# Side-chain changes in a minibinder against a DUF222 domain-containing protein

The target was the DUF222 domain-containing protein from *Cellulomonas cellasea*.

Target sequence: MTETQNATLQTLKDNAGTGWVAAWTLTNAASCAAARSGDALPFVDAVPLLLASADLRAAEDYLEQARRGLPTRCAAVDIGSSVVALDGPSACRGVERVLCATLESVRHLRSSEPAGVGAVELARVDTLLSSARRLLLGSQR

Starting minibinder sequence: YPKVSEEELEEKIEKAMEKAKNSPEELKKPFEQIVKKVRNSPHLRSPSMRYTIYMILERLKNA

Here is the predicted structure of the unmutated complex.
């Protein structure tokens, strides 16, 4: 990951903070990065990124169902551009690093309120994030 | 944002399946992976997800 990509990820993590907004913001950033990377690559290279972006969009929906007051998808368009790379494996690595931060955030939320409101939705989010991460890991060579 | 009906999405899925059958070998697995994911994932066919999925399937048309 380049210095610019590392700085952008760290800024995103710092601005996302903690809690539900952080989980949404990181999920949205990963979703936008995957979609933008997929749009920029040849189709064969784009497939894992496009499929990951679909899982991540669905995860955003579950977060929005679990908690009111979260940002809307319109704001998401502005965030994910800094992870786009020149080739498929590099793009998958970049998005996967954002996903690692996202999974940490979601799992922290789950552990702090294991039977709370939205617990079912968070479990679905975790499954979707893991599915997206597996798609991207399979394509990193 | 543009609305996509369930019927429009299902028609697109059916066309994608046919396109996959008739595609060069190197494209068949990527096509099948996309279609299989969409058919096995009802949450990807919800009203809020339909446009996103429709546009991914449109990439198959142009591949």
């Amino acid at each position: 990951m380049t210095e610019t990509q590392n700085a952008t990820l760290q800024t995103l993590k710092d601005n996302a903070g903690t809690g539900w907004v952080a989980a949404w913001t990181l999920t949205n950033a990963a979703s936008c990065a995957a979609a933008r990377s997929g749009d920029a690559l040849p189709f064969v290279d784009a497939v894992p990124l496009l499929l990951a972006s679909a899982d991540l969009r669905a995860a955003e929906d579950y977060l929005e169902q679990a908690r009111r007051g979260l940002p809307t998808r319109c704001a998401a368009v502005d965030i994910g551009s800094s992870v786009v790379a020149l080739d498929g494996p590099s793009a998958c690595r970049g998005v996967e690093r954002v996903l690692c931060a996202t999974l940490e955030s979601v799992r922290h939320l789950r552990s702090s309120e294991p039977a709370g409101v939205g617990a079912v939705e968070l479990a679905r989010v975790d499954t979707l994030l893991s599915s997206a991460r597996r798609l991207l890991l399979g394509s990193q060579r | 944002y543009p609305k996509v009906s369930e019927e429009e999405l299902e028609e697109k899925i059916e066309k994608a399946m046919e396109k996959a059958k008739n595609s060069p070998e190197e494209l068949k697995k990527p096509f099948e992976q996309i279609v299989k994911k969409v058919r096995n994932s009802p949450h990807l066919r919800s009203p809020s997800m339909r446009y996103t999925i429709y546009m991914i399937l449109e990439r198959l048309k142009n591949a």

Nothing was measured experimentally; all structures and binding effects were computational predictions.

## 1. Isoleucine 56 to alanine and arginine 59 to phenylalanine

Both changes lay in the binder's third helix. Ile56 rested on target Leu50, while Arg59 touched target Phe43, formed a salt bridge with Asp39 and hydrogen-bonded to the backbone of Gly38 and Leu41. Scoring placed this candidate far below the starting design in predicted binding. No reliable bound arrangement emerged, perhaps because hydrophobic packing and polar anchoring were removed together.

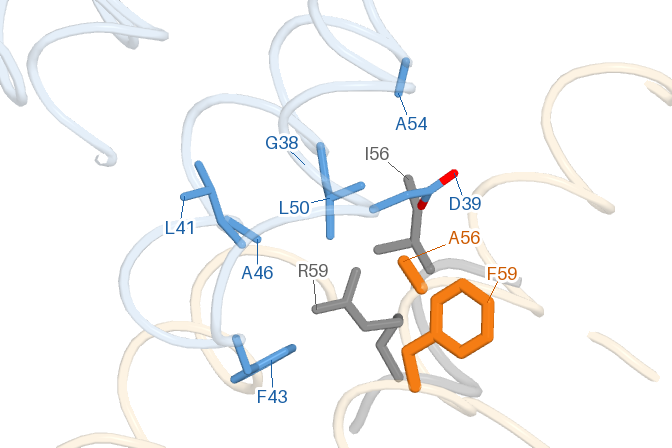
Isoleucine 56 to alanine and arginine 59 to phenylalanine, laid onto the earlier pose, with old side chains gray, new ones orange and target residues, including Asp39, Phe43 and Leu50, blue. The close-ups each come from a single predicted structure, whose polar contacts are dashed; the discussion ignores those that don't recur across predictions.

## 2. Isoleucine 56 to lysine

This candidate replaced only Ile56, the binder's contact with target Leu50. The model indicated that lysine weakened the interface. Lys56 hydrogen-bonded to target Ser53 and touched Ala54, which probably did not compensate for the lost hydrophobic contact. The starting sequence remained the working design.

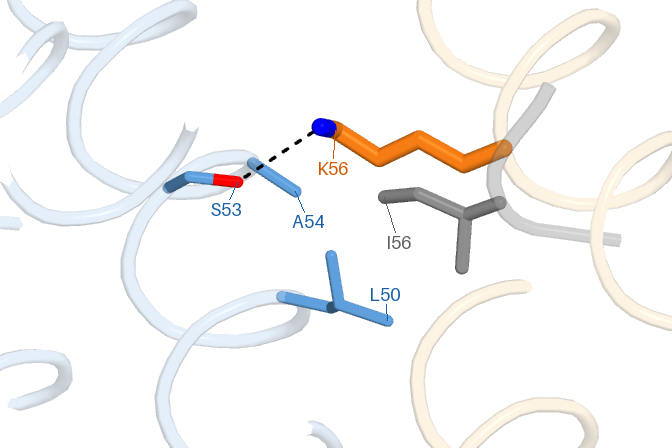
Isoleucine 56 to lysine, with target Leu50, Ser53 and Ala54.

## 3. Methionine 49 to phenylalanine

Met49, early in the binder's third helix, lay against target Ala54, Arg57 and Ala58. Following the change to phenylalanine, predicted binding was enhanced. The ring covered the two alanines, whose small side chains plausibly left room for a broad, rigid group. Binder Leu44 also gained contacts with target Arg124 and Leu128. Phe49 was carried into the working design.

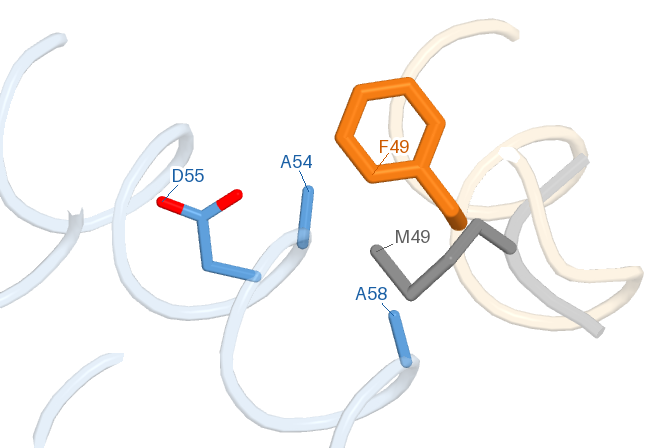
Methionine 49 to phenylalanine, with the old binder laid onto the new pose beside target Ala54, Asp55 and Ala58.

## 4. Serine 46 to threonine and phenylalanine 49 to leucine

Ser46, in the loop before the binder's third helix, touched target Ala58, Asp61 and Tyr62 and hydrogen-bonded to Asp61. Binder Phe49 covered target Ala54 and Ala58. In short, this candidate was predicted to bind much worse. Thr46 made no lasting contact and Leu49 reached only Ala54, so either change could have been responsible.

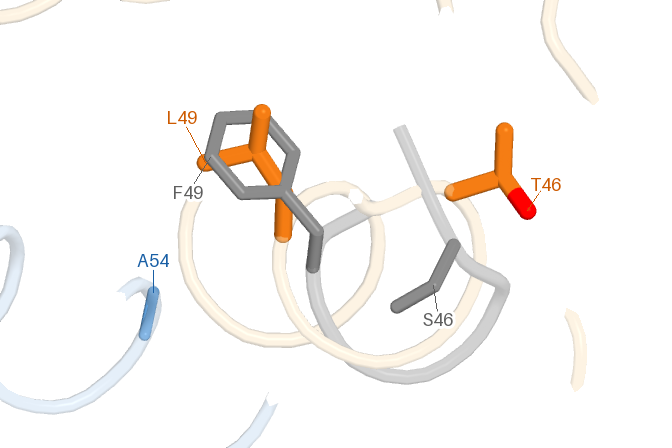
Serine 46 to threonine and phenylalanine 49 to leucine, with the old binder laid onto the new pose beside target Ala54.

## 5. Isoleucine 34 to leucine

In the working design, Ile34 of the second helix only grazed target Phe43 and Leu51. Under the change to leucine, predicted affinity fell sharply. Leu34 still grazed Leu51, while the binder's loop lost some contacts and gained others. The local contacts did not explain so large an effect.

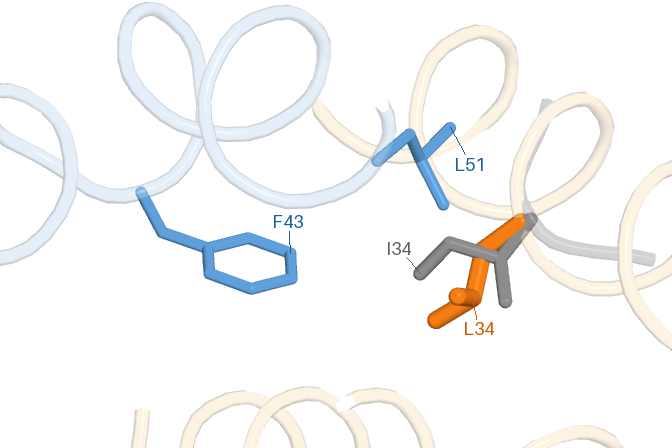
Isoleucine 34 to leucine, with target Phe43 and Leu51.

## 6. Leucine 27 to tryptophan and serine 46 to methionine

Leu27, in the binder's second helix, brushed target Phe43 and Val44, and loop residue Ser46 hydrogen-bonded to target Asp61. Computed scoring put the pair below the working design. Trp27 settled against both of its neighbours, while Met46 kept the serine's packing without its hydrogen bond. Lost polarity in the loop may have mattered, although the two changes were not separated.

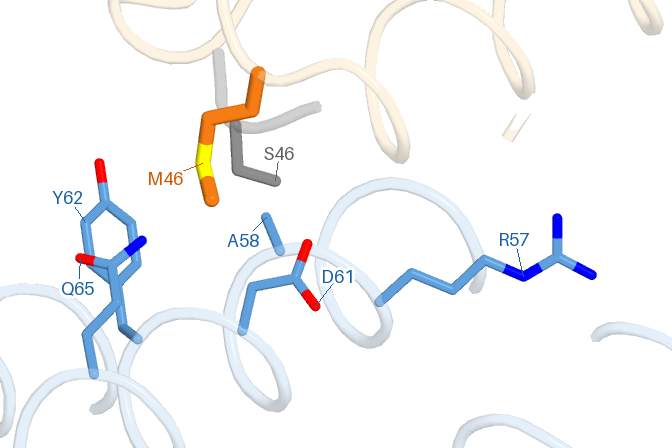
Serine 46 to methionine, with target Ala58, Asp61 and Tyr62.

## 7. Glutamate 26 to proline and lysine 37 to serine

In the binder's second helix, Glu26 scarcely reached target Val44, whereas Lys37 lay across target Leu51, formed a salt bridge with Asp55 and hydrogen-bonded to Ser131. According to the model, the changes greatly weakened the interface. Pro26 stayed peripheral, and Ser37 retained only Leu51. The missing polar bonds were a plausible cause, as was proline's tendency to disturb helices.

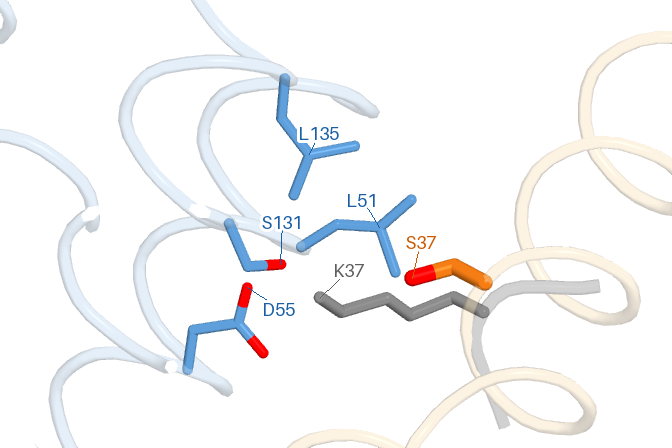
Lysine 37 to serine, with target Leu51, Asp55 and Ser131.

## 8. Leucine 44 to tyrosine

Leu44, in the binder's loop, leaned on target Arg124 and Leu128. After the change to tyrosine, predicted binding was essentially unaltered. Tyr44 kept Leu128 and exchanged Arg124 for Thr127, apparently an even trade. The working design retained leucine.

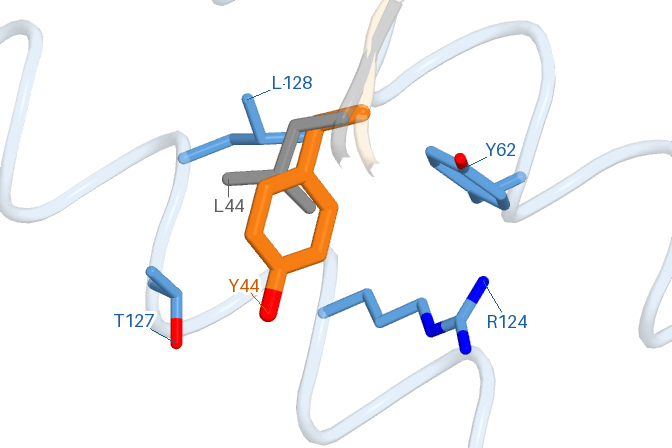
Leucine 44 to tyrosine, with target Arg124, Thr127 and Leu128.

## 9. Serine 46 to asparagine

Binder Ser46 sat among target Ala58, Asp61 and Tyr62, hydrogen-bonded to the aspartate. The brief verdict on asparagine was little or no predicted change in binding. Asn46 touched only Ala58, suggesting that the hydrogen bond was dispensable with this compact polar replacement. The change was not adopted from this candidate.

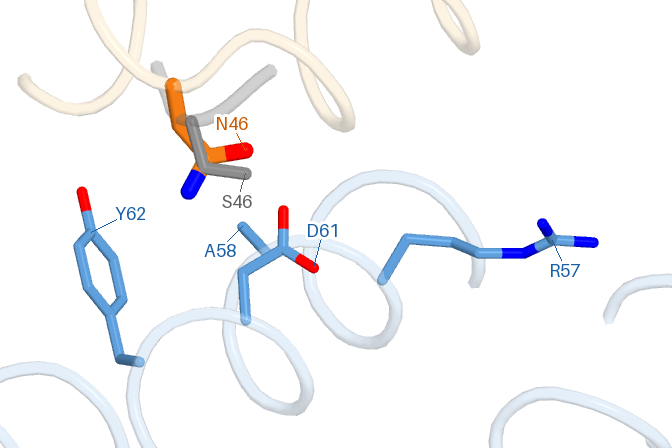
Serine 46 to asparagine, with target Ala58, Asp61 and Tyr62.

## 10. Leucine 27 to arginine and arginine 59 to tyrosine

Binder Leu27 lightly touched target Phe43 and Val44. Binder Arg59 bonded to the target backbone at Gly38 and Leu41 and lay against Phe43 and Leu50. Under these changes, expected affinity held roughly steady. Arg27 found no stable partner, and Tyr59 kept only Phe43. The backbone bonds therefore seemed replaceable in this combination, but neither change was kept.

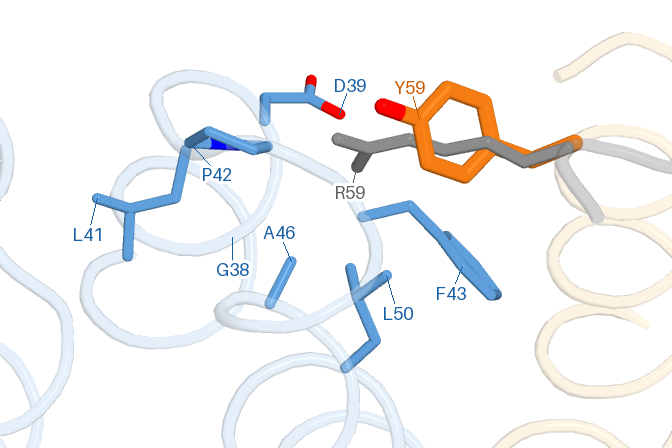
Arginine 59 to tyrosine, with target Gly38, Leu41, Phe43 and Leu50.

## 11. Phenylalanine 49 to asparagine

This candidate put a small amide in place of the binder ring covering target Ala54 and Ala58. Scoring ranked its predicted binding below that of the working design. Asn49 touched Ala54 and hydrogen-bonded to its backbone and to target Arg57, but lost Ala58. These bonds, which must compete with water, were probably worth less than the aromatic packing.

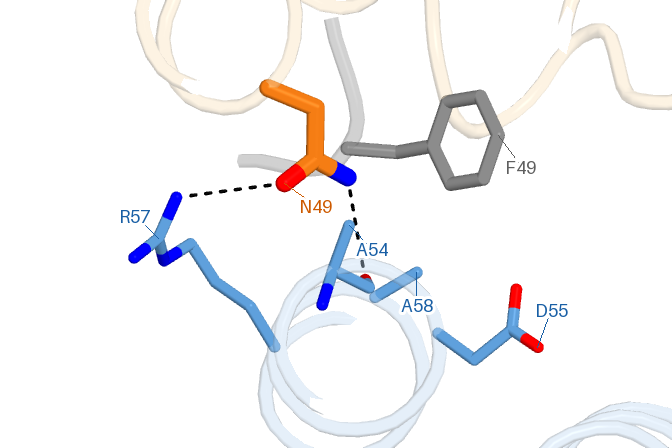
Phenylalanine 49 to asparagine, with target Ala54, Arg57 and Ala58.

## 12. Serine 46 to isoleucine

Ser46, the binder loop's hydrogen-bond partner for target Asp61, became a branched hydrophobic residue. The model reported a weaker interface. Ile46 still touched target Ala58, Asp61 and Tyr62, without the bond. Since asparagine had lost that bond harmlessly, the likelier problem was nonpolar bulk beside a carboxylate, or branching close to the loop's backbone.

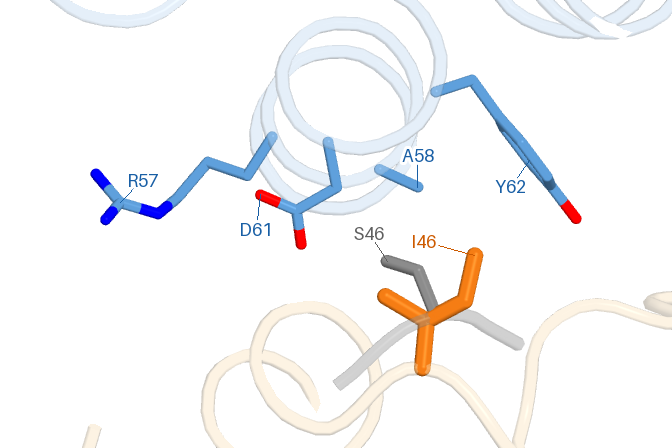
Serine 46 to isoleucine, with target Ala58, Asp61 and Tyr62.

## 13. Lysine 37 to tyrosine

Lys37 linked the binder's second helix to target Leu51, Asp55 and Ser131. Following its replacement by tyrosine, modelled binding was reduced. Tyr37 lay against target Leu51 and Leu135 and hydrogen-bonded to Asp55, but the salt bridge and the Ser131 bond were gone. Together with the serine candidate, this suggested that positive charge mattered here.

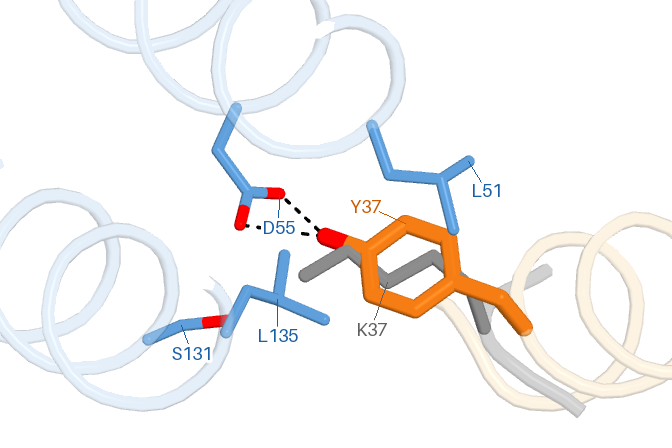
Lysine 37 to tyrosine, with target Leu51, Asp55, Ser131 and Leu135.

## 14. Histidine 43 to phenylalanine and leucine 44 to arginine

In the binder's loop, His43 skimmed target Tyr62, and Leu44 rested on target Arg124 and Leu128. In brief, this candidate was predicted to bind worse. The binder's new Phe43 reached target Tyr62, Arg124, Thr127 and Leu128, but Arg44 held no consistent contact. Exchanging leucine for a positive charge near Arg124 may have outweighed the added packing.

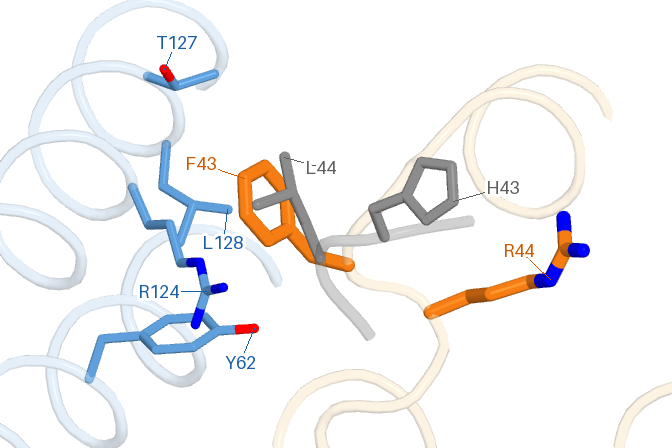
Histidine 43 to phenylalanine and leucine 44 to arginine, with target Tyr62, Arg124, Thr127 and Leu128.

## 15. Phenylalanine 49 to leucine

Binder Phe49, spanning target Ala54 and Ala58, was changed to leucine on its own. With this change, computed affinity dropped steeply. Leu49 touched only Ala54, and binder Leu44 and Ser46 also lost contacts. Leucine alone could thus account for the fourth candidate's result. Because it fared worse than polar asparagine, shape probably counted for more than hydrophobicity alone.

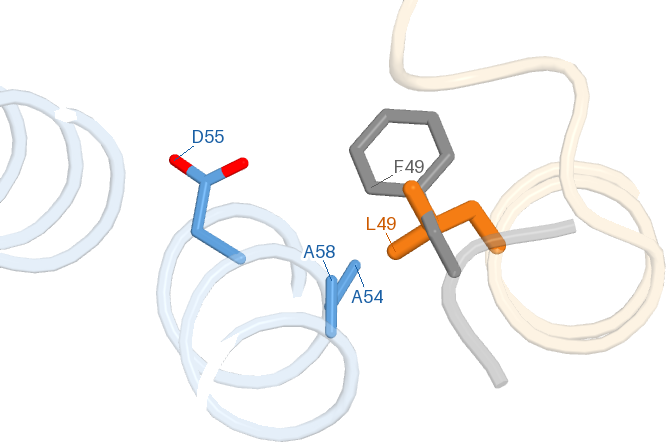
Phenylalanine 49 to leucine, with target Ala54, Asp55 and Ala58.

## 16. Leucine 60 to phenylalanine

Leu60, near the end of the binder's third helix, rested on target Phe43. Scoring placed phenylalanine above the working design in predicted binding. Phe60 kept the same partner, which binder Leu27 now also contacted. A second aromatic ring plausibly enclosed the target's ring more fully. Phe60 joined Phe49 in the working design.

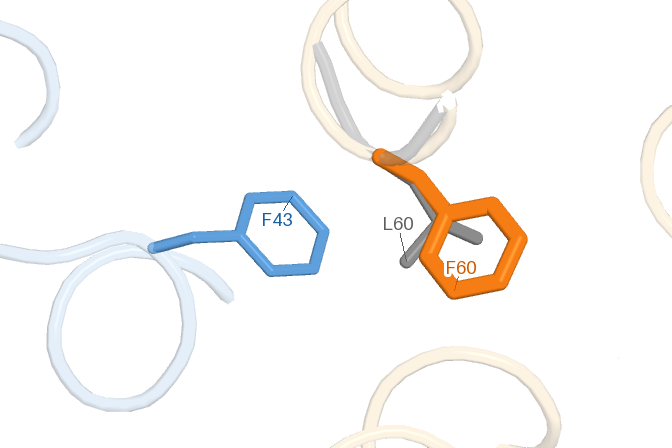
Leucine 60 to phenylalanine, with target Phe43.

## 17. Phenylalanine 49 to tryptophan and arginine 59 to valine

In the binder's third helix, Phe49 covered target Ala54 and Ala58, while Arg59 bonded to the target backbone and touched Phe43 and Leu50. The model indicated a much weaker interface. Trp49 kept both alanines and hydrogen-bonded to target Asp55, whereas Val59 retained only Phe43. An oversized ring, a short branched residue poorly suited to a helix, or both could have been responsible.

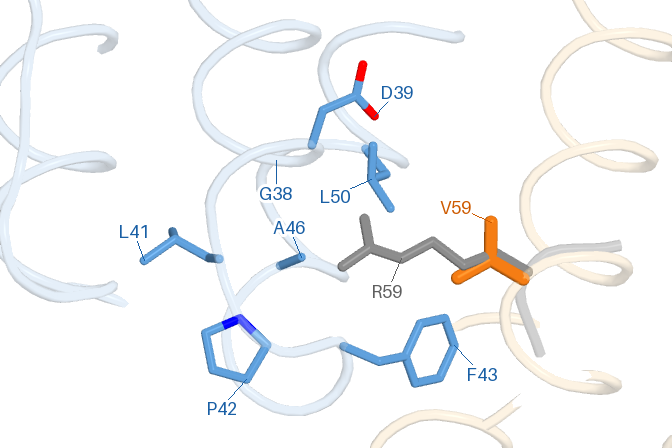
Arginine 59 to valine, with target Gly38, Leu41, Phe43 and Leu50.

## 18. Histidine 43 to phenylalanine and serine 46 to asparagine

In the working design's loop, His43 now lay against target Tyr62 and Leu128, while Ser46 touched target Ala58 and hydrogen-bonded to Asp61. Following both changes, predicted binding was enhanced. Binder Phe43 contacted target Tyr62, Arg124, Thr127 and Leu128, and Asn46 met Ala58 and Tyr62. Asparagine's earlier neutrality pointed to the ring's wider packing, although that change was never tested alone. Both were carried forward.

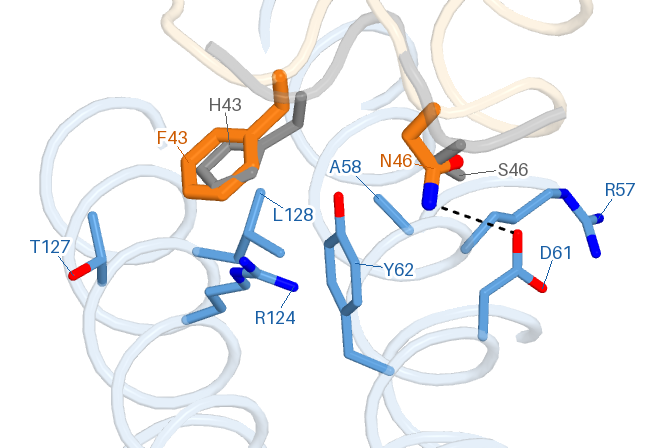
Histidine 43 to phenylalanine and serine 46 to asparagine, with target Ala58, Tyr62, Arg124, Thr127 and Leu128.

## 19. Phenylalanine 49 to asparagine and arginine 59 to tyrosine

Binder Phe49 now rested on target Ala54, and binder Arg59 touched target Phe43 and bonded to the backbone of Gly38 and Leu41. Put briefly, predicted binding was much worse. Asn49 hardly reached Ala54, while Tyr59 kept the Leu41 bond and lay against target Pro42, Phe43 and Ala46. Earlier candidates made the loss of Phe49 the likelier cause, though tyrosine may have added to it. Neither change was kept.

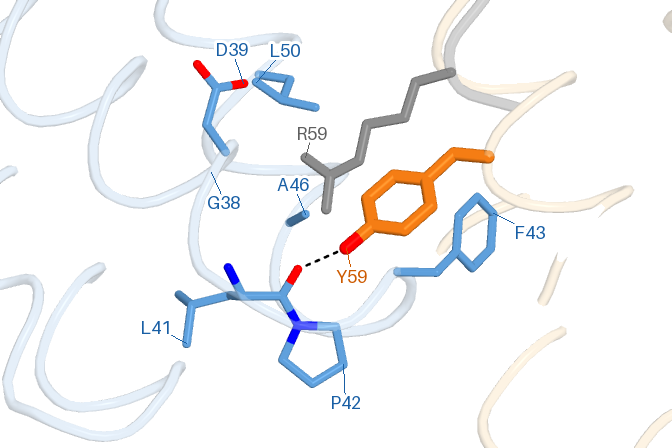
Arginine 59 to tyrosine, with target Leu41, Pro42, Phe43 and Ala46.

## The final design and the target's preferences

The best design was candidate 18, which combined histidine 43 to phenylalanine, serine 46 to asparagine, methionine 49 to phenylalanine and leucine 60 to phenylalanine. It was predicted to bind far better than the starting design, and its interface was modelled with confidence.

Final sequence: YPKVSEEELEEKIEKAMEKAKNSPEELKKPFEQIVKKVRNSPFLRNPSFRYTIYMILERFKNA

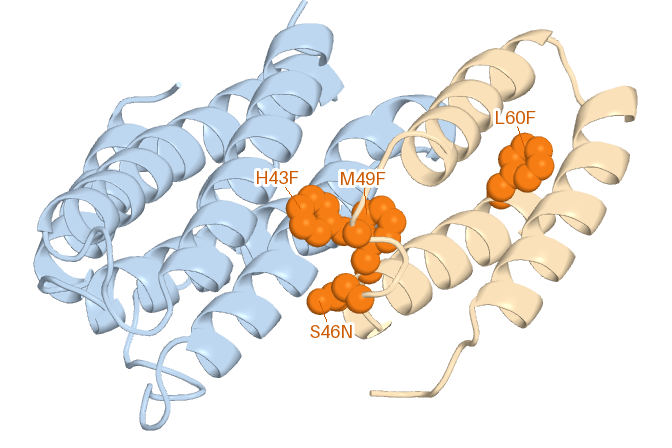
The whole final complex, with the target pale blue, the binder pale orange and side chains that differ from the start as orange spheres.

The predictions favored phenylalanine at three binder positions: 49 over target Ala54, 60 against target Phe43, and 43, when paired with Asn46, against target Tyr62, Arg124, Thr127 and Leu128. They also favored keeping binder Lys37 for its salt bridge to target Asp55, Ile56 for hydrophobic contact with target Leu50, and Ile34 beside target Val47. In the binder's loop, position 46 suited serine or asparagine, and position 44 accepted leucine or tyrosine. Binder Arg59 held the target backbone, although tyrosine was tolerated there in one pairing.

The predictions disfavored leucine or asparagine at binder position 49, leucine at 34, lysine at 56, tyrosine at 37 and isoleucine at 46. Arginine at 44 was also suspect, on the evidence of a paired change alone. Overall, the modelled target preferred well-fitted aromatic packing around a preserved salt bridge, and new hydrogen bonds did not make up for losing either.